Substitutions in a helical minibinder against bacterial ribosomal protein uS5

The binder covered a surface of uS5, a protein of the bacterial small ribosomal subunit, where strands and neighbouring helices presented nonpolar side chains among charged ones. The effect of each change on binding was judged by computation, so all structures and outcomes here are predictions rather than measurements.

Target sequence: MNFNKDDNQIVDKVVNIGRVTKVVKGGRIFKFTALVVVGDMNGSVGIGYGKAREVPDAIKKALENAKKSMVAVPVVNGTIPHEIIGEFVSSEIVMKPAAPGTGIISGGVTRSLFELAGVQNILCKSTRSRNAYNSLYAVMDGFKKIRTLEDVAEARGKTIQEIIR

Starting binder sequence: HEYSEYEKEQKLELLERLRELAEELFEDAIEYYEKVIKGGGNEEDIEMVKELIKEIIRILEFMQKIAQ

Predicted starting complex, target first:
Amino acid sequence: MNFNKDDNQIVDKVVNIGRVTKVVKGGRIFKFTALVVVGDMNGSVGIGYGKAREVPDAIKKALENAKKSMVAVPVVNGTIPHEIIGEFVSSEIVMKPAAPGTGIISGGVTRSLFELAGVQNILCKSTRSRNAYNSLYAVMDGFKKIRTLEDVAEARGKTIQEIIR
Amino acid sequence: HEYSEYEKEQKLELLERLRELAEELFEDAIEYYEKVIKGGGNEEDIEMVKELIKEIIRILEFMQKIAQ
Repeated sequence: MNFNKDDNQIVDKVVNIGRVTKVVKGGRIFKFTALVVVGDMNGSVGIGYGKAREVPDAIKKALENAKKSMVAVPVVNGTIPHEIIGEFVSSEIVMKPAAPGTGIISGGVTRSLFELAGVQNILCKSTRSRNAYNSLYAVMDGFKKIRTLEDVAEARGKTIQEIIR
Repeated sequence: HEYSEYEKEQKLELLERLRELAEELFEDAIEYYEKVIKGGGNEEDIEMVKELIKEIIRILEFMQKIAQ
């Protein structure tokens, strides 16, 4: 059995830190929010959201949640195998494979997710709202759709084309 | 090597966001403080100023840890 020499190191990025106000009896208090993406640069990526009274705690919660939500992205030759549309709430994201040298053509928040997944070339376009939270989860929805078709094809010993007929 | 450059850029982006957040809290604290000074504030406005100052200090301390 060959050891995989490249240990998968999880890299994280804090995509957003915000503040929310909680209305309580007699006044207002506030909490901090964090939106974090994680990935291994090798086809595994996750998104996490955290809320806490202190910024470091919000980041820690977001990071823990992101690690729990990691999914595999079928990265082939630095890109995705076929185009797909991801959807979440009001966000719709069209993702298309791209040739070597294209780079990541995407909005800044979703670029971070592709970078941490190890995607080198992709065309990604928002067709609706560009809310950061919804956009990230729309991309994740797209990734899950690609994986589901491949899972069915593999389980049945068929190509994706044979399944869609 | 590549991760070192990525981590450095990410650290700088985080520090900038934390600085912006501290400024937002500071502006809020000034608004509550002015309300208290002008006699239109109450005990809860005083507590809000105290809480905002505490959080600003915590954010600055966290920024120092990140920057080391």

The 68-residue binder used two helices. The first ran past target V11, K13, V14, I17 and R19, while the second covered target F30, F32 and the helical patch of V55, P56 and I59. Each trial altered the running best, initially the starting design, and was compared with it. All substitution positions refer to the binder.

Trial 1 combined L to R at position 14 with M to I at position 48, giving a large predicted loss. Binder L14 had packed on target V14 and I17, and binder M48 on target R28 and F30. The variant had no reliable pose. A charge on a nonpolar patch or the shorter reach of isoleucine could have been responsible.

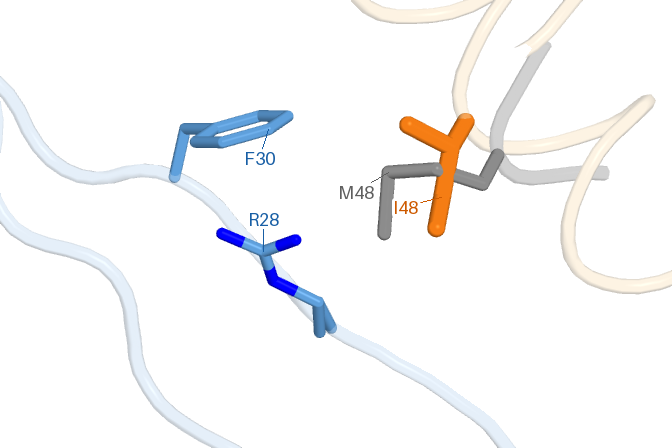
M to I at position 48 beside target R28 and F30, with the old side chain gray, the new one orange and target residues blue. Only one of the repeated predictions is pictured each time, with dashes for its possible hydrogen bonds; the text counts only contacts that most of the models share.

Trial 2 changed Y to R at position 6, L to F at 14, R to S at 17 and L to I at 18. The variant was predicted to bind far more weakly and could not be placed with confidence. Contacts with target V11, L116, V14 and I17 were all at stake, including a hydrogen bond from binder R17 to the target backbone, so no single cause stood out.

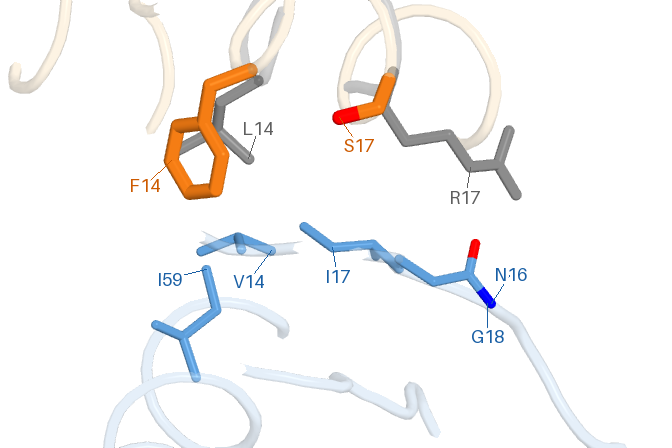
L to F at position 14 and R to S at 17, overlaid on the earlier pose near target V14, N16 and I17.

In trial 3, Y to Q at position 6, L to S at 14, E to D at 24 and L to V at 52 produced a large predicted loss. The binding geometry became uncertain. Smaller or more polar side chains replaced those resting on target V11, L116, V14, I17 and F30, plausibly leaving too little nonpolar packing.

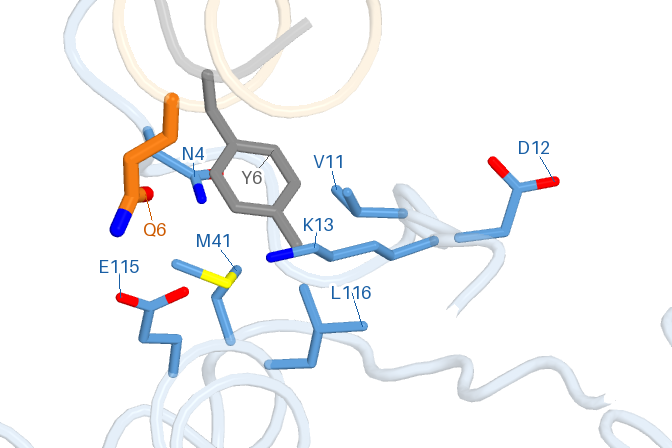
Y to Q at position 6 near target V11, M41 and L116.

Trial 4 substituted E to Y at position 55, and the predicted gain made this the running best. In the second helix, the glutamate had lain on target F30 and F32, close to the like charge of target E54. Tyrosine kept the packing without that charge, probably relieving repulsion while offering a ring better suited to the phenylalanines.

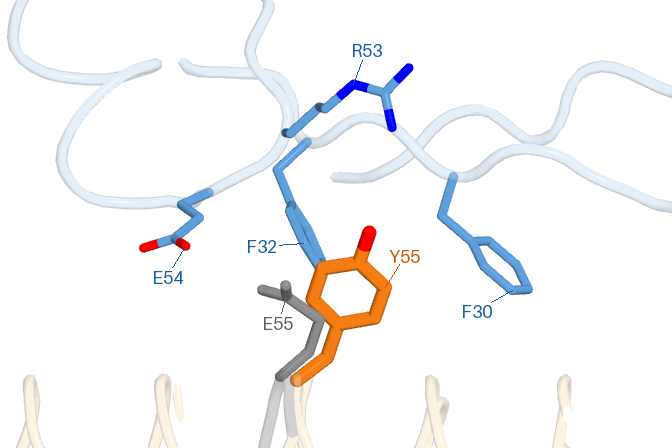
E to Y at position 55 beside target F30, F32 and E54.

Trial 5, R to L at position 17, was predicted to bind more tightly and was carried forward. In the preceding model, the arginine had touched target V15 and hydrogen-bonded to the backbone of target V14 and V15. Leucine instead packed on target V14, N16 and I17, and binder L18 settled against target I17. Nonpolar cover of this strand apparently outweighed the lost hydrogen bonds, along with lost contacts from binder E24 to target R19 and binder E44 to target G26.

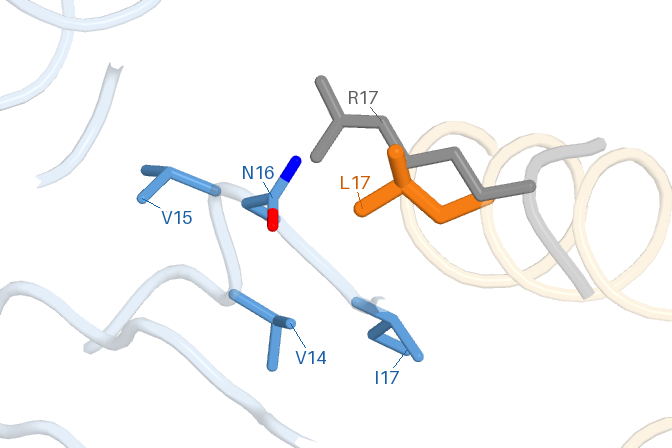
R to L at position 17 along target V14, V15, N16 and I17.

Trial 6 paired L to D at position 21 with R to V at 58, for a large predicted loss. Binder L21 had packed on target R19 and F32, and binder R58 had formed a salt bridge with target E54. No dependable pose emerged. Placing a carboxylate against an aromatic ring may have been costly, but that effect was not separated from removing the bridge.

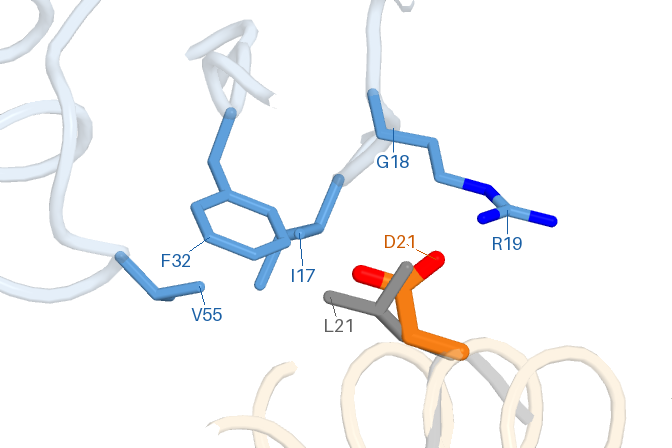
L to D at position 21, overlaid on the earlier pose near target I17, R19 and F32.

With E to D at position 13 in trial 7, predicted binding was essentially unchanged, and the running best stood. The shorter acid preserved the salt bridge with target K13, suggesting that either length served. Binder I59 lost contact with target V55 at no evident cost.

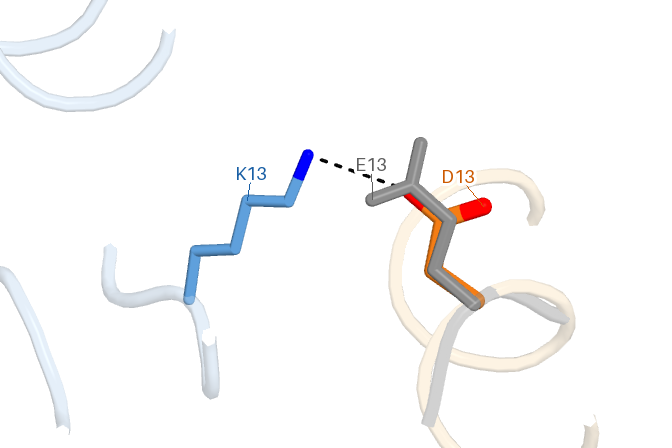
E to D at position 13 beside target K13.

Trial 8 introduced Y to W at position 6, L to W at 21, D to H at 28 and F to V at 62. A large predicted loss followed, with no trustworthy pose. The tryptophans may have crowded the sites at target V11 and F32. The variant also removed the acid that bridged to target R19 and the ring that covered target V55, P56 and I59.

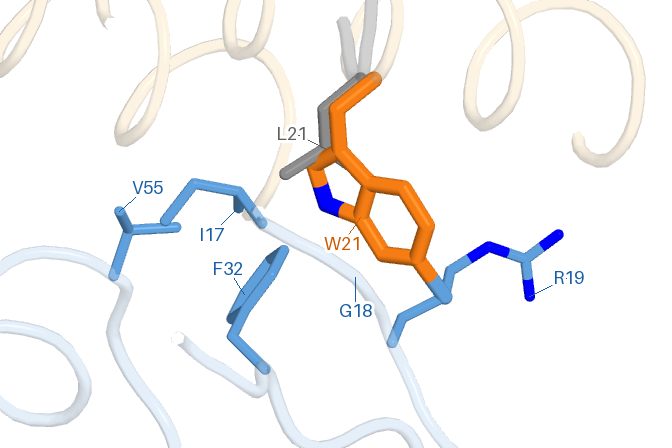
L to W at position 21 near target I17, R19 and F32.

Trial 9 made Y to F at position 6 and Q to A at 10, yielding a predicted gain and a new running best. Phenylalanine retained the tyrosine's packing on target V11, M41 and L116 and added target K13 and E115, while alanine still touched target K13. Binder Y3 gained contact with target M41 and a hydrogen bond to the target D40 backbone, and binder E13 packed on target K13. Trimming two polar groups may have let the first helix sit closer, although neither substitution was tested alone.

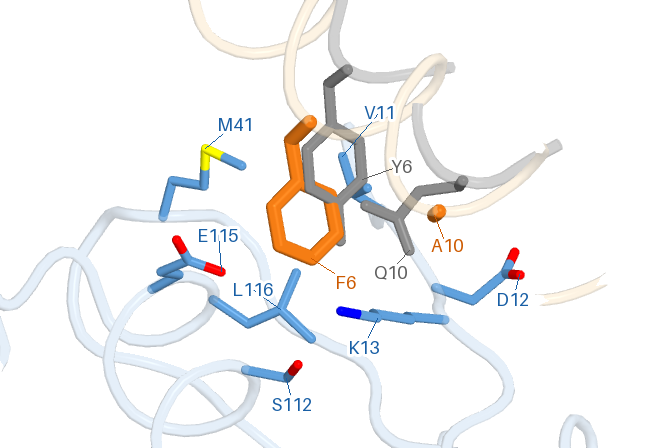
Y to F at position 6 and Q to A at 10 near target V11, K13, M41, E115 and L116.

Trial 10, E to L at position 51, was predicted to bind much more weakly. The glutamate, in the second helix, had made no persistent contact with the target, and the variant lacked a credible pose. The contacts did not explain this result.

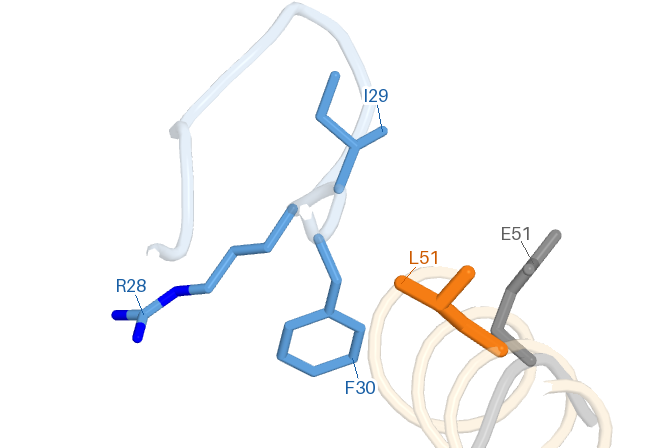
E to L at position 51, overlaid on the earlier pose near target R28, I29 and F30.

A predicted loss came from trial 11, which changed E to D at position 44 and E to H at 47. Binder E44 had rested on target G26, which the shorter aspartate only grazed. Position 47 made no lasting contact in either form, so the weakened contact was at best a partial explanation.

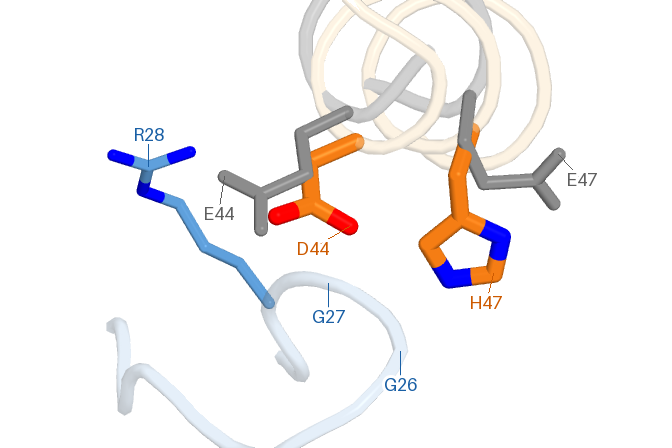
E to D at position 44 and E to H at 47 near target G26, G27 and R28.

Trial 12 reversed a charge with E to R at position 9 and left predicted binding about level, so it was not retained. Arginine formed a salt bridge with target E115, where glutamate had had no stable partner. Exposed ion pairs compete with water, which may explain the lack of benefit.

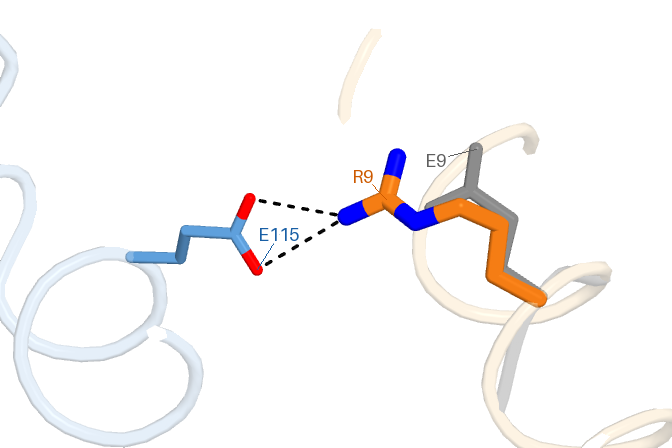
E to R at position 9 beside target E115.

In trial 13, Y to E at position 3 and L to N at 52 brought a large predicted loss. The pose shifted. Glutamate kept neither the tyrosine's packing on target Q9, V11 and M41 nor its bond to the target D40 backbone. Asparagine hydrogen-bonded to target R19 in place of packing on target F30, which apparently did not make up for the nonpolar contact lost on both helices.

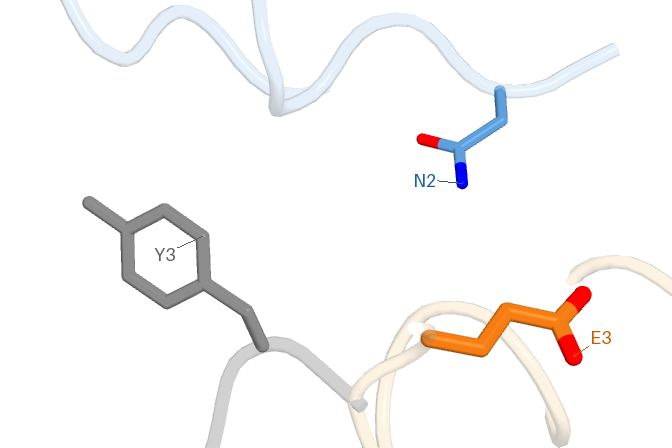
Y to E at position 3 near target N2, with the old binder overlaid on the new pose.

Trial 14 joined F to L at position 6 with L to V at 17, and the variant was predicted to bind far more weakly. Of their former target partners, position 6 kept only M41 and position 17 only I17. Both side chains remained nonpolar, so reduced size and altered shape were the likely problem.

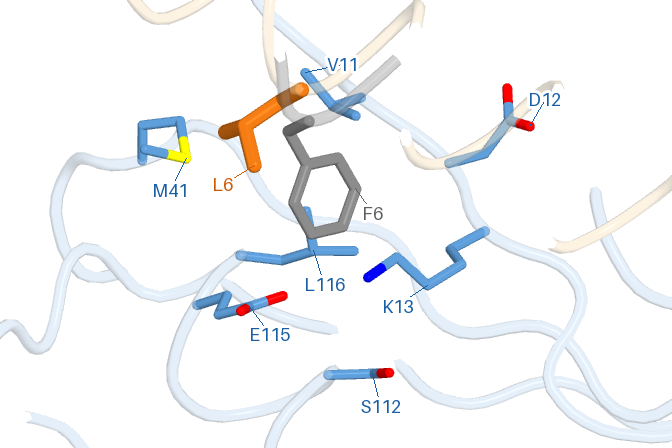
F to L at position 6 near target V11, K13, M41 and L116.

Trial 15, Y to F at position 3 with L to I at 52, made little predicted difference and was set aside. Phenylalanine packed on target V11, D40 and M41 without the backbone hydrogen bond, and isoleucine stayed on target F30. This suggested that nonpolar bulk mattered more here than the tyrosine hydroxyl.

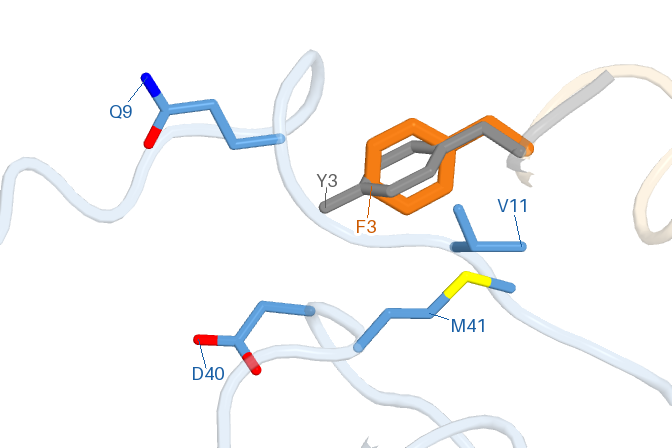
Y to F at position 3 near target Q9, V11, D40 and M41.

Predicted binding also held steady in trial 16, L to M at position 17, and leucine was kept. Methionine covered the same target stretch from V14 to I17, consistent with a site that accepted either nonpolar chain. Binder L14 replaced binder L18 against target I17, and binder E13 lost its packing on target K13.

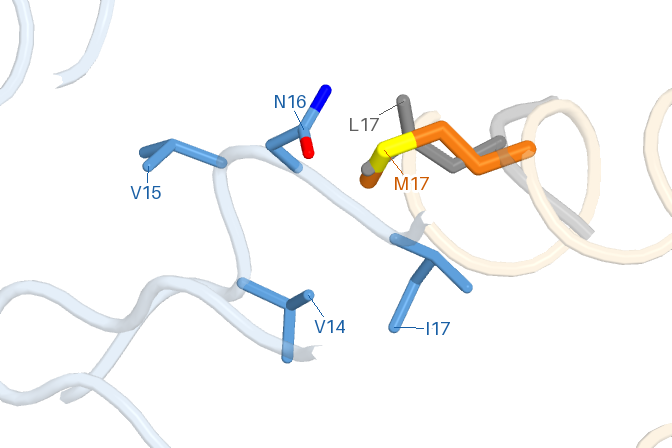
L to M at position 17 along target V14, V15, N16 and I17.

Trial 17 combined L to F at position 25, F to T at 26, E to D at 44 and R to K at 58. It gave a predicted gain and became the running best. Binder L25 had by then touched only target R19, whereas phenylalanine also reached target F30 and F32. Position 26 remained off the interface, position 44 left target G26, lysine gave up the salt bridge with target E54, and binder L17 lost target V15. The added aromatic packing was a plausible source of the gain, but no variant isolated it.

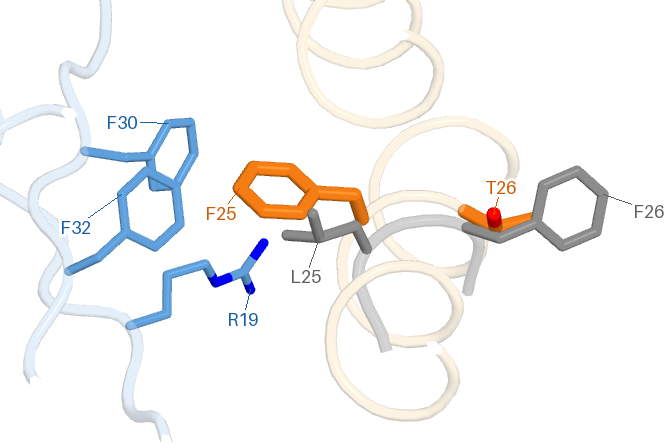
L to F at position 25 and F to T at 26, with target R19, F30 and F32.

Trial 18 tested L to N at position 52 alone, resulting in a predicted loss. Leucine had packed on target F30, while asparagine only brushed target R19 and F30. Binder M48 also lost contact with that ring. Together with the earlier tolerance of isoleucine, this pointed to a nonpolar preference at position 52.

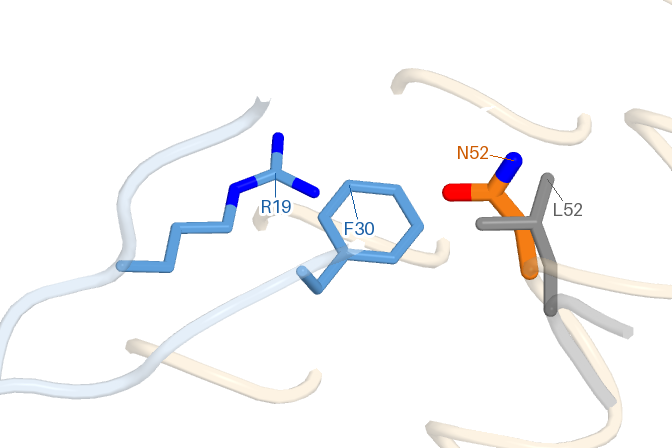
L to N at position 52 beside target R19 and F30.

Trial 19 changed E to D at position 24, with no appreciable predicted effect, and the running best stood. The salt bridge with target R19 dwindled to a marginal contact. It was apparently dispensable, perhaps because binder D28 also paired with that arginine.

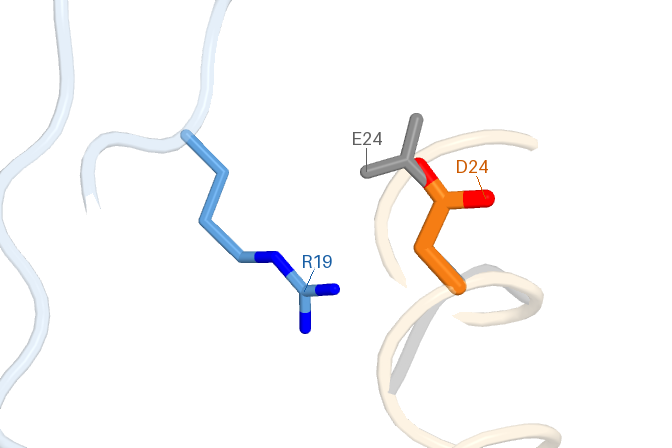
E to D at position 24 beside target R19.

The best design overall came from trial 17 and retained the substitutions of trials 4, 5 and 9. It was predicted to bind far more tightly than the starting design, with a confidently modelled interface.

Final binder sequence: HEYSEFEKEAKLELLELLRELAEEFTEDAIEYYEKVIKGGGNEDDIEMVKELIKYIIKILEFMQKIAQ

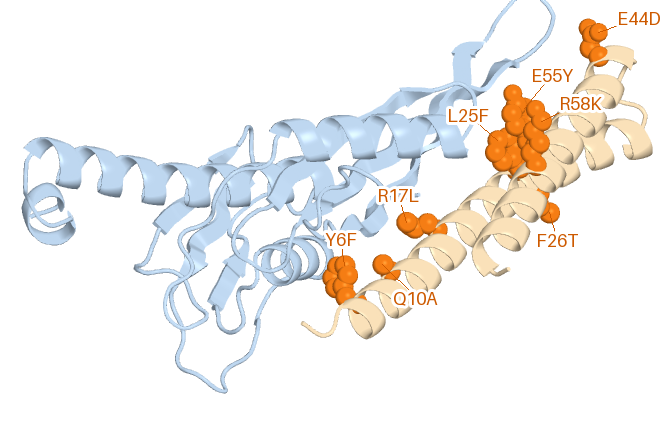
The final complex, with the target pale blue, the binder pale orange and side chains that differ from the start as orange spheres.

The predictions favored broad nonpolar cover of this target. On the binder's first helix, that meant phenylalanine at position 6, alongside alanine at 10, over target V11, K13, M41 and L116, and leucine or methionine at 17 along the target strand from V14 to I17. Around target F30 and F32, they favored tyrosine at 55 and leucine or isoleucine at 52, with phenylalanine at 25 in the best combination. Binder L14, L21, M48 and F62 completed the packing and were replaced only in combinations with large predicted losses, leaving their individual importance uncertain.

Acids at binder positions 13 and 28 complemented target K13 and R19, but adding a salt bridge at 9 or losing one at 24 made little predicted difference. The predictions argued against an acid at 55 near target E54, a polar residue at 52, shrinking positions 6 and 17 together, and leucine in place of glutamate at 51, despite that position's lack of steady contact.